The target was a GatB/YqeY domain-containing protein from Pseudomonadota, possibly a single domain of it: MRDRIAQALTEAMKAKDQARVSTLRLIMAAIKDRDIAARAAEEGDSRVSDAEIAQILGKMIKQREDSIRAYEEAGRLELAERERAEIDIIREFLPRPLTEEEAARAVSESIARVNASSIRDMGAVMKDLKSRYAGRMDFAKAGAAVREALR

The starting design was a 90-residue minibinder: MSEERREYLRLKRELERLLRRFRRAVARYGSEEAAESFRFYEEKGEGIAEEAERAEGTPDAAEVFRILSRRLREVLAAARESLEEFEARA

Predicted starting complex, target first:
């Protein structure tokens, strides 16, 4: 919810929590830029949906997960911890990640939902999973599971 | 010069160009909101440049430049959208 994130930024500024403020400003900037891009839609409510916000946040998390692996491999542990702290802030606004069991069920349900029967259907399955589980699922692992299920 | 450092420098120059444009727009048509946005993105760019300076000459420099390029792309996208919104209102 955009309003929760905006309120969290206001509170972090009052608390002078600079690390939190920095991350929340990046989140709000991404949401605001999405709102501006959507201005051609000119709805009575100009807010981007919670699903679109979740997709923005999920992408930000994935990019930081990649950076953490790289920083740890390079021995730059302080920088890895900064990226991890940013992920923790971003996750406050997302539902919890799926467990392995939940992710496996989500894959099976998606295959059934899009009526997938072969590897040619993989794109439709992955599109469905990404629209429903942004920020809650590792899509590289899910893609491998989908590929195996549709062999 | 590594490909990672080269890409970082390209993005850094792009951000510098965008921030000069942003600063001129603030001076010409500015509101306090636009000036605060400009300072925020300017400070983010300066912080990234400091990290790049610390990484220069280290064994992990190429990987750090790759990560800083991602951070620069985030800042560029946000700053560009903010400037476009400001210019549309002016």
């Amino acid at each position: 919810m955009r309003d929760r994130i905006a309120q969290a930024l206001t509170e972090a500024m009052k608390a002078k929590d600079q690390a939190r403020v920095s991350t929340l400003r990046l989140i709000m900037a991404a949401i605001k830029d999405r709102d501006i891009a959507a201005r051609a839609a000119e709805e009575g409510d100009s807010r981007v949906s919670d699903a679109e916000i979740a997709q923005i946040l999920g992408k930000m998390i994935k990019q930081r997960e990649d950076s953490i692996r790289a920083y740890e491999e390079a021995g730059r542990l302080e920088l890895a911890e900064r990226e991890r702290a940013e992920i923790d802030i971003i996750r406050e606004f997302l539902p919890r990640p799926l467990t392995e069991e939940e992710a496996a069920r989500a894959v099976s349900e998606s295959i059934a939902r899009v009526n997938a029967s072969s590897i040619r259907d993989m794109g439709a399955v992955m599109k469905d999973l990404k629209s429903r589980y942004a920020g809650r699922m590792d899509f590289a692992k899910a893609g491998a599971a989908v590929r195996e299920a549709l062999r | 010069m590594s490909e990672e450092r080269r890409e970082y420098l390209r993005l850094k120059r792009e951000l510098e160009r965008l921030l000069r444009r942003f600063r001129r727009a603030v001076a010409r048509y500015g509101s306090e909101e636009a000036a605060e946005s400009f300072r925020f993105y300017e400070e983010k760019g300066e912080g990234i440049a400091e990290e790049a300076e610390r990484a220069e000459g280290t064994p992990d420099a190429a990987e750090v430049f790759r990560i800083l390029s991602r951070r620069l792309r985030e800042v560029l996208a946000a700053a560009r959208e903010s400037l476009e919104e400001f210019e549309a209102r002016a």

The site was largely helical and rich in charge. It included the target's basic Arg25, Lys32, Arg64 and Arg76, its acidic Glu73, Glu83 and Glu86, and nonpolar surface at Leu26, Ala29, Tyr71, Ala74 and Leu79. The binder approached mainly through helix 3, assisted by helix 2 and the loop between them. All structures and binding effects described here were computed, not measured. Each mutant was compared with the parent sequence, meaning the best design up to that point.

## Mutant 1: R71Q

The R71Q mutant was predicted to bind about as tightly as the parent sequence and was not kept. Arg71, in binder helix 3, had formed salt bridges with the target's Glu83 and Glu86 while lying near its Arg64 and Arg82. Glutamine made only a hydrogen bond to Glu83, and the binder's Lys44 took up a bridge to Glu86. Lost attraction and relieved repulsion may have roughly cancelled.

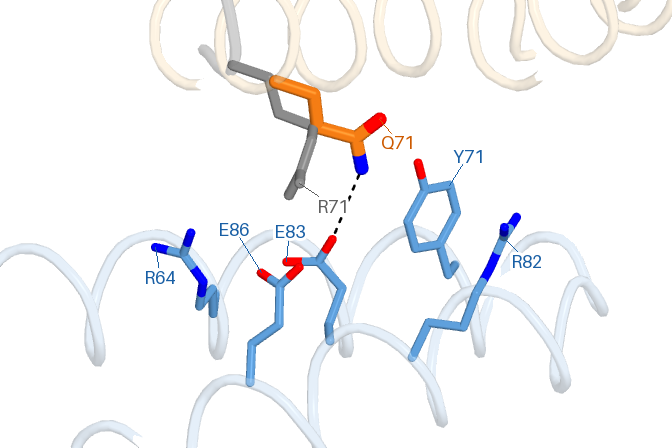
The R71Q swap beside target Arg64, Tyr71, Arg82, Glu83 and Glu86, with the old side chain gray, the new one orange and target residues blue. Each close-up shows one of several predicted models, with close polar atoms joined by dashes; some don't hold up in repeat predictions, and the text doesn't count them.

## Mutant 2: K44E

Reversing a charge in helix 2 with K44E left predicted binding essentially unchanged, so the parent sequence stood. Lys44 had only grazed the target's Ser22, and glutamate found no lasting partner, as might be expected at the edge of an interface. A salt bridge appeared between binder Glu81 and target Lys32 without evident benefit.

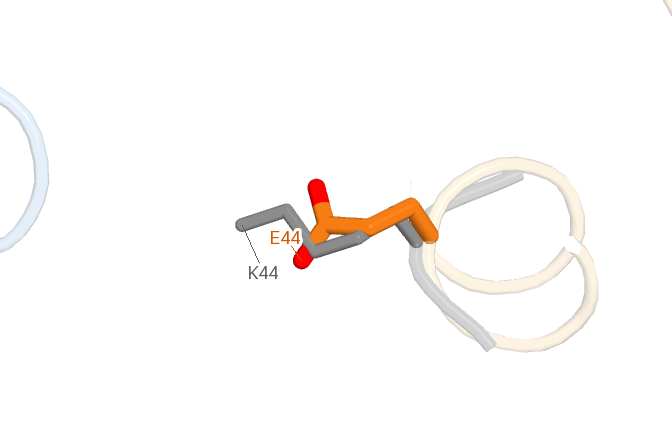
The K44E swap, with the old binder laid onto the new pose and no target residue near enough to draw.

## Mutant 3: A78T and E85A

Together, A78T and E85A were neither superior nor inferior by the score, and both were dropped. In helix 3, Ala78 had brushed the target's Ala29, whereas the larger threonine rested against its Arg25 and Leu26. Position 85 made no persistent contact with either side chain. The added packing brought no net gain in this pair.

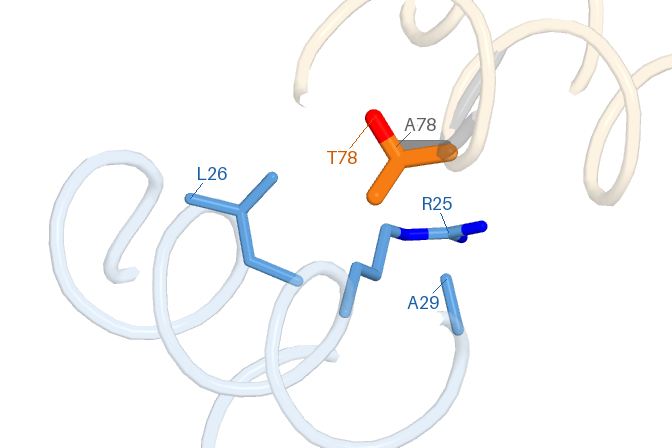
The A78T swap near target Arg25, Leu26 and Ala29, with the old binder laid onto the new pose.

## Mutant 4: R71F and E81K

The mutant carrying R71F and E81K was expected to be a far weaker binder and was discarded. It could not be placed reliably on the target, so its contacts were unknown. Phenylalanine could supply neither the salt bridges of Arg71 nor the hydrogen bond of Gln71, and lysine at the previously unengaged position 81 may have been repelled by the target's Lys32. Either swap could have been responsible.

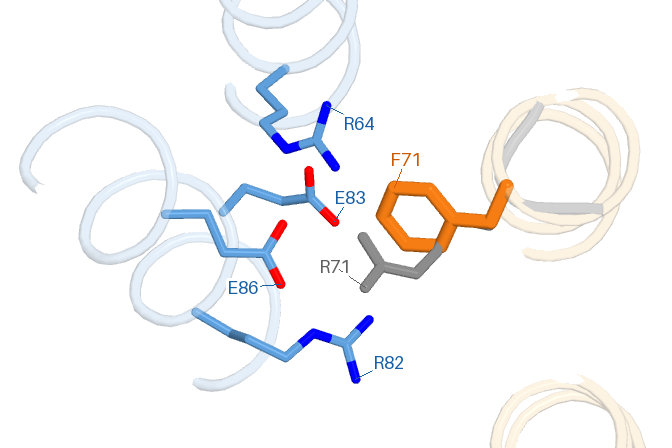
The R71F swap near target Arg64, Arg82, Glu83 and Glu86, with the mutant laid onto the earlier design's pose.

## Mutant 5: E81L

With E81L alone, the design was predicted to bind more tightly, and it became the parent sequence. Glu81 had lacked a stable partner, but leucine at this point on helix 3 lay against the target's Ala29 and Lys32. The binder's Val64 also met target Arg76. A methyl group and the hydrocarbon stem of a lysine together offer a small nonpolar patch, which leucine probably covered better than a charged side chain could.

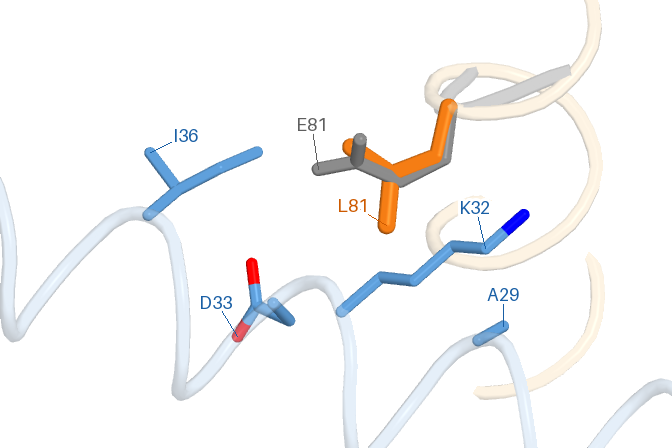
The E81L swap near target Ala29, Lys32, Asp33 and Ile36, with the old binder laid onto the new pose.

## Mutant 6: D60H and R71Q

Combining D60H with R71Q gave a design that was superior by the score, and both swaps were carried forward. In the binder's loop, histidine kept the contact that Asp60 had made with target Ala74 but gave up its salt bridge to Arg76. The binder's Glu51 now paired with that arginine, although binder Arg54 also came close and the Val64 contact disappeared. Gln71 again replaced two salt bridges with a hydrogen bond to target Glu83.

Because R71Q had been neutral earlier, His60 was a plausible source of the gain. It was never tested alone, however, and the swaps may have cooperated.

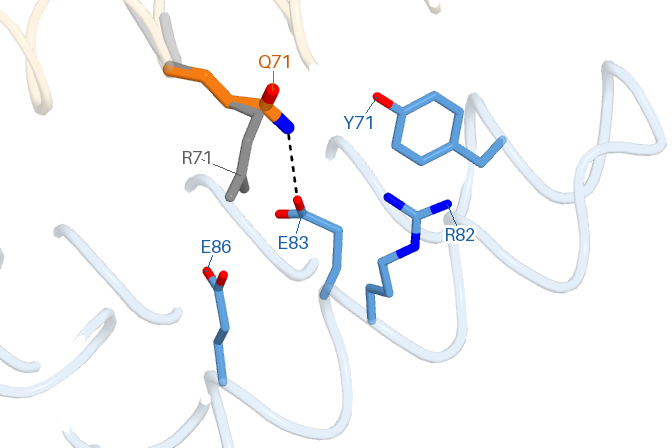
The R71Q swap beside target Tyr71, Arg82, Glu83 and Glu86.

## Mutant 7: R70A

The R70A swap was predicted to make the design bind much more weakly and was rejected. From helix 3, Arg70 had lain along the target's Gln63 and Arg64, hydrogen-bonded to Ser67 and formed a salt bridge with Glu83. Alanine retained only a glancing contact with Gln63. The reach and charged tip of arginine apparently outweighed any repulsion from Arg64, and new packing between binder Phe40 and target Leu26 did not compensate.

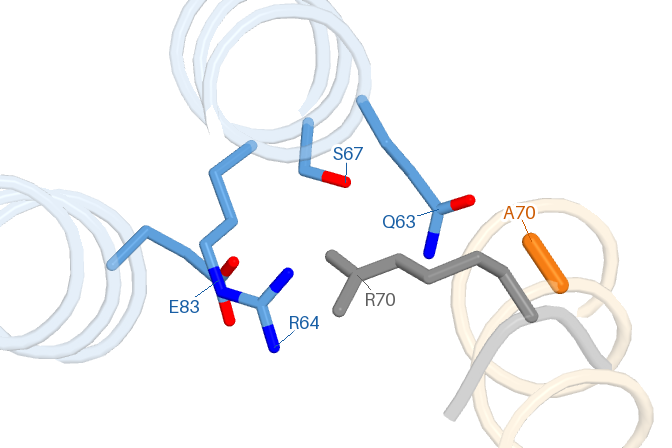
The R70A swap among target Gln63, Arg64, Ser67 and Glu83.

## Mutant 8: E51F and R54H

Two swaps in helix 2, E51F and R54H, proved far inferior by the score and were not retained. Glu51 had bridged to target Arg76 and touched Leu79. Phenylalanine spread across the target's Tyr71, Ala74, Arg76 and Leu79, while His54 removed a positive charge from beside Arg76.

These changes might have looked attractive, but the salt bridge was gone, and the binder's His60 and Ile67 lost their contacts with target Ala74 and Tyr71. The ring may have displaced its neighbors, though the two swaps were not separated.

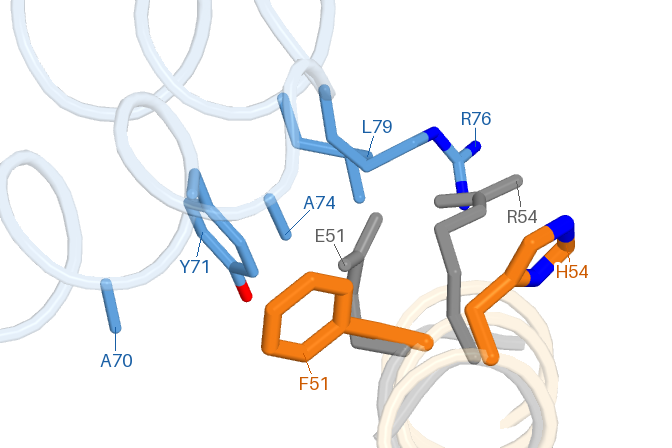
The E51F and R54H swaps near target Ala70, Tyr71, Ala74, Arg76 and Leu79, with the old binder laid onto the new pose.

## Mutant 9: E63K

The E63K mutant was expected to be about as strong a binder as the parent sequence, which remained in place. Early in helix 3, lysine preserved the packing on target Ala70 and turned a like-charge encounter with target Glu73 into a salt bridge. Exposed ion pairs often contribute little because water competes for both partners, which may explain the lack of gain.

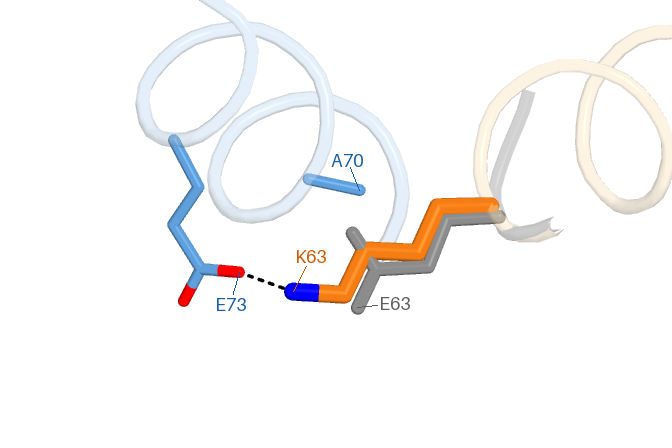
The E63K swap beside target Ala70 and Glu73.

## Mutant 10: F40Q and I67V

The design bearing F40Q and I67V was predicted to bind more tightly and became the new parent sequence. In helix 2, Phe40 had rested on the target's Ser22 and Arg25, whereas glutamine hydrogen-bonded to Arg25, as did the binder's Ser37. In helix 3, valine maintained isoleucine's packing on target Ser67 and Tyr71 with one carbon fewer.

Binder Gln71 also gained a hydrogen bond to target Tyr71, and binder Ala78 settled against Arg25, while a bridge from binder Glu85 to target Lys32 was lost. Polar partners for Arg25 and a closer fit of helix 3 could both have helped, so neither swap could be credited alone.

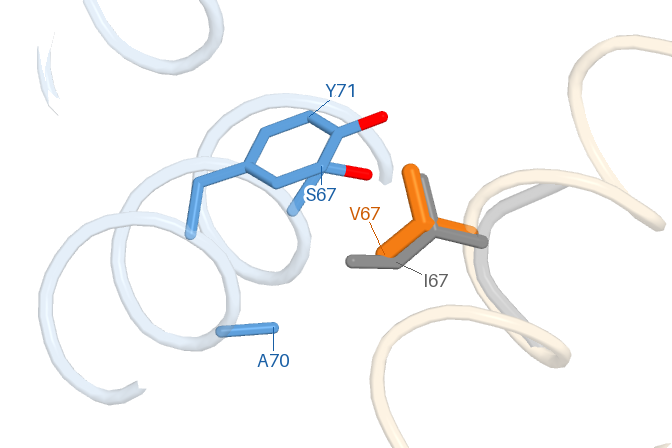
The I67V swap beside target Ser67, Ala70 and Tyr71.

## Mutant 11: E74S

A much weaker binder was expected from E74S, and it was set aside. Glu74, in helix 3, had touched the target's Leu26 and formed a salt bridge with its Arg64. Short, uncharged serine kept only the Leu26 contact. The binder's Arg70 and Ala78 also lost their packing on target Arg64 and Arg25, respectively. The acid may therefore have both anchored the helix and made Arg64 a tolerable neighbor for Arg70.

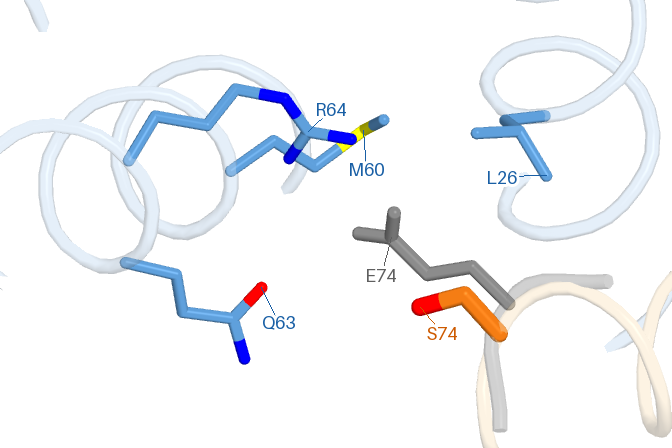
The E74S swap among target Leu26, Met60, Gln63 and Arg64.

## Mutant 12: A62D and E63A

Predicted binding scarcely moved with A62D and E63A, and neither was adopted. Position 62 in helix 3 stayed clear of the target as alanine or aspartate. Glu63 had only skimmed the target's Ala70 and Glu73, and alanine still skimmed Ala70, so there was apparently little to lose.

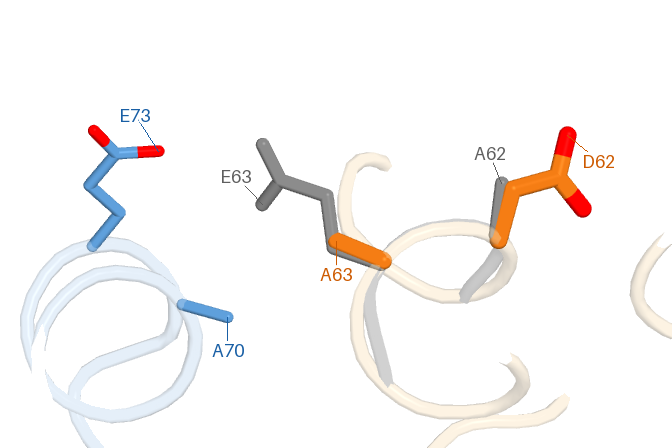
The E63A and A62D swaps, shown with target Ala70 and Glu73.

## Mutant 13: R70Y and E74D

Pairing R70Y with E74D produced a mutant predicted to bind far more weakly, and the parent sequence was retained. Tyrosine held none of the contacts that Arg70 had made with target Gln63, Arg64, Ser67 and Glu83. Aspartate, by contrast, still touched target Leu26 and bridged to Arg64. Taken with R70A, this suggested that losing the arginine was the main cost, although the shorter acid may also have contributed.

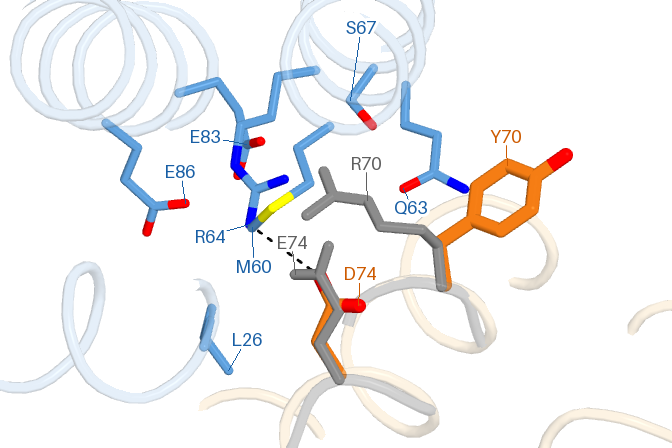
The R70Y and E74D swaps among target Leu26, Met60, Gln63, Arg64, Ser67, Glu83 and Glu86.

## Mutant 14: V64L

By the score, V64L was level with the parent sequence, and it was not carried forward. Valine in helix 3 had just reached the target's Tyr71 and Ala74, and the longer leucine made fuller contact with both. Binder Lys44 also bridged to target Glu86, and binder Glu63 leaned on target Ala70. The contacts did not explain why no gain followed.

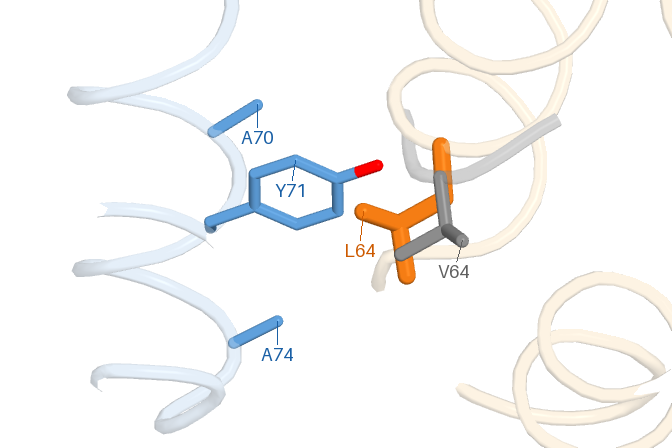
The V64L swap beside target Ala70, Tyr71 and Ala74.

## Mutant 15: E43D and E63K

The E43D and E63K mutant was expected to be no stronger or weaker a binder, so the parent sequence stayed. Neither acid at position 43 in helix 2 engaged the target. Lys63 once more exchanged the marginal contacts of glutamate for a salt bridge to target Glu73, again without apparent advantage.

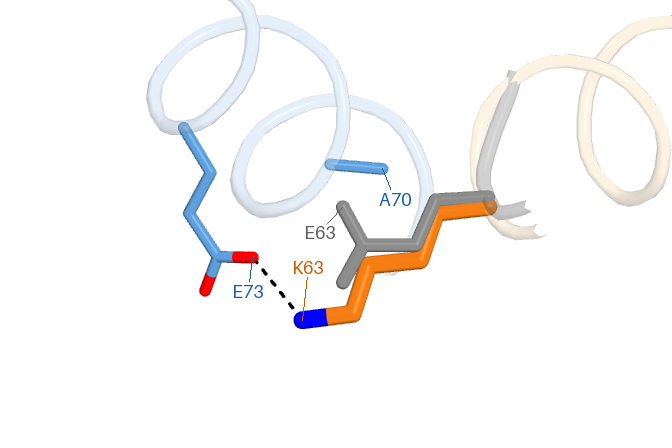
The E63K swap beside target Ala70 and Glu73.

## The resulting design

Mutant 10 was the best design overall, carrying F40Q, D60H, I67V, R71Q and E81L. It was predicted to bind far more tightly than the starting design, through a confidently modelled interface.

Its sequence was: MSEERREYLRLKRELERLLRRFRRAVARYGSEEAAESFRQYEEKGEGIAEEAERAEGTPHAAEVFRVLSRQLREVLAAARLSLEEFEARA

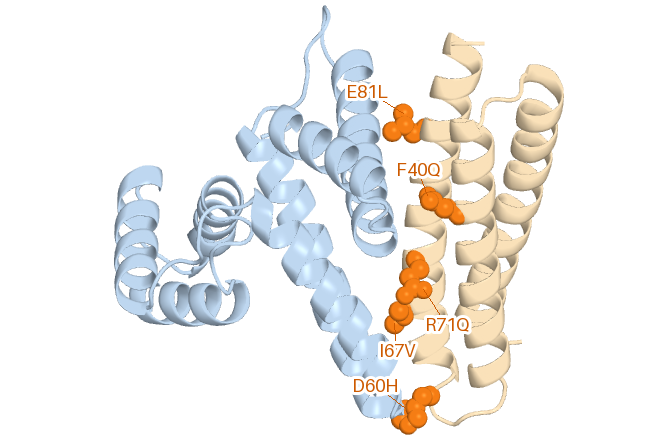
The final complex, with the target pale blue, the binder pale orange and side chains that differ from the start as orange spheres.

## What the target wanted

The predictions favored a charged core on binder helix 3: arginine at 70, reaching target Ser67 and Glu83, and glutamate at 74, paired with target Arg64. They also favored leucine at 81 against target Ala29 and Lys32.

Further support came from residues adopted in pairs, whose individual value was less certain. Gln40 offered a hydrogen bond to target Arg25, and compact Val67 fitted against target Ser67 and Tyr71. His60 lay on target Glu73 and Ala74, hydrogen-bonding to the backbone of Glu73, while neutral Gln71 bonded to target Tyr71 and Glu83. The original Glu51 supplied an acid for target Arg76.

The predictions argued against replacing Arg70 or stripping the charge from position 74. Aromatic residues at 51, 70 and 71 also fared poorly, though each came with a second swap. Changes tried at binder positions 43, 44, 62, 63, 64, 78 and 85 made little difference, so an extra contact at the margins was not enough to improve predicted binding.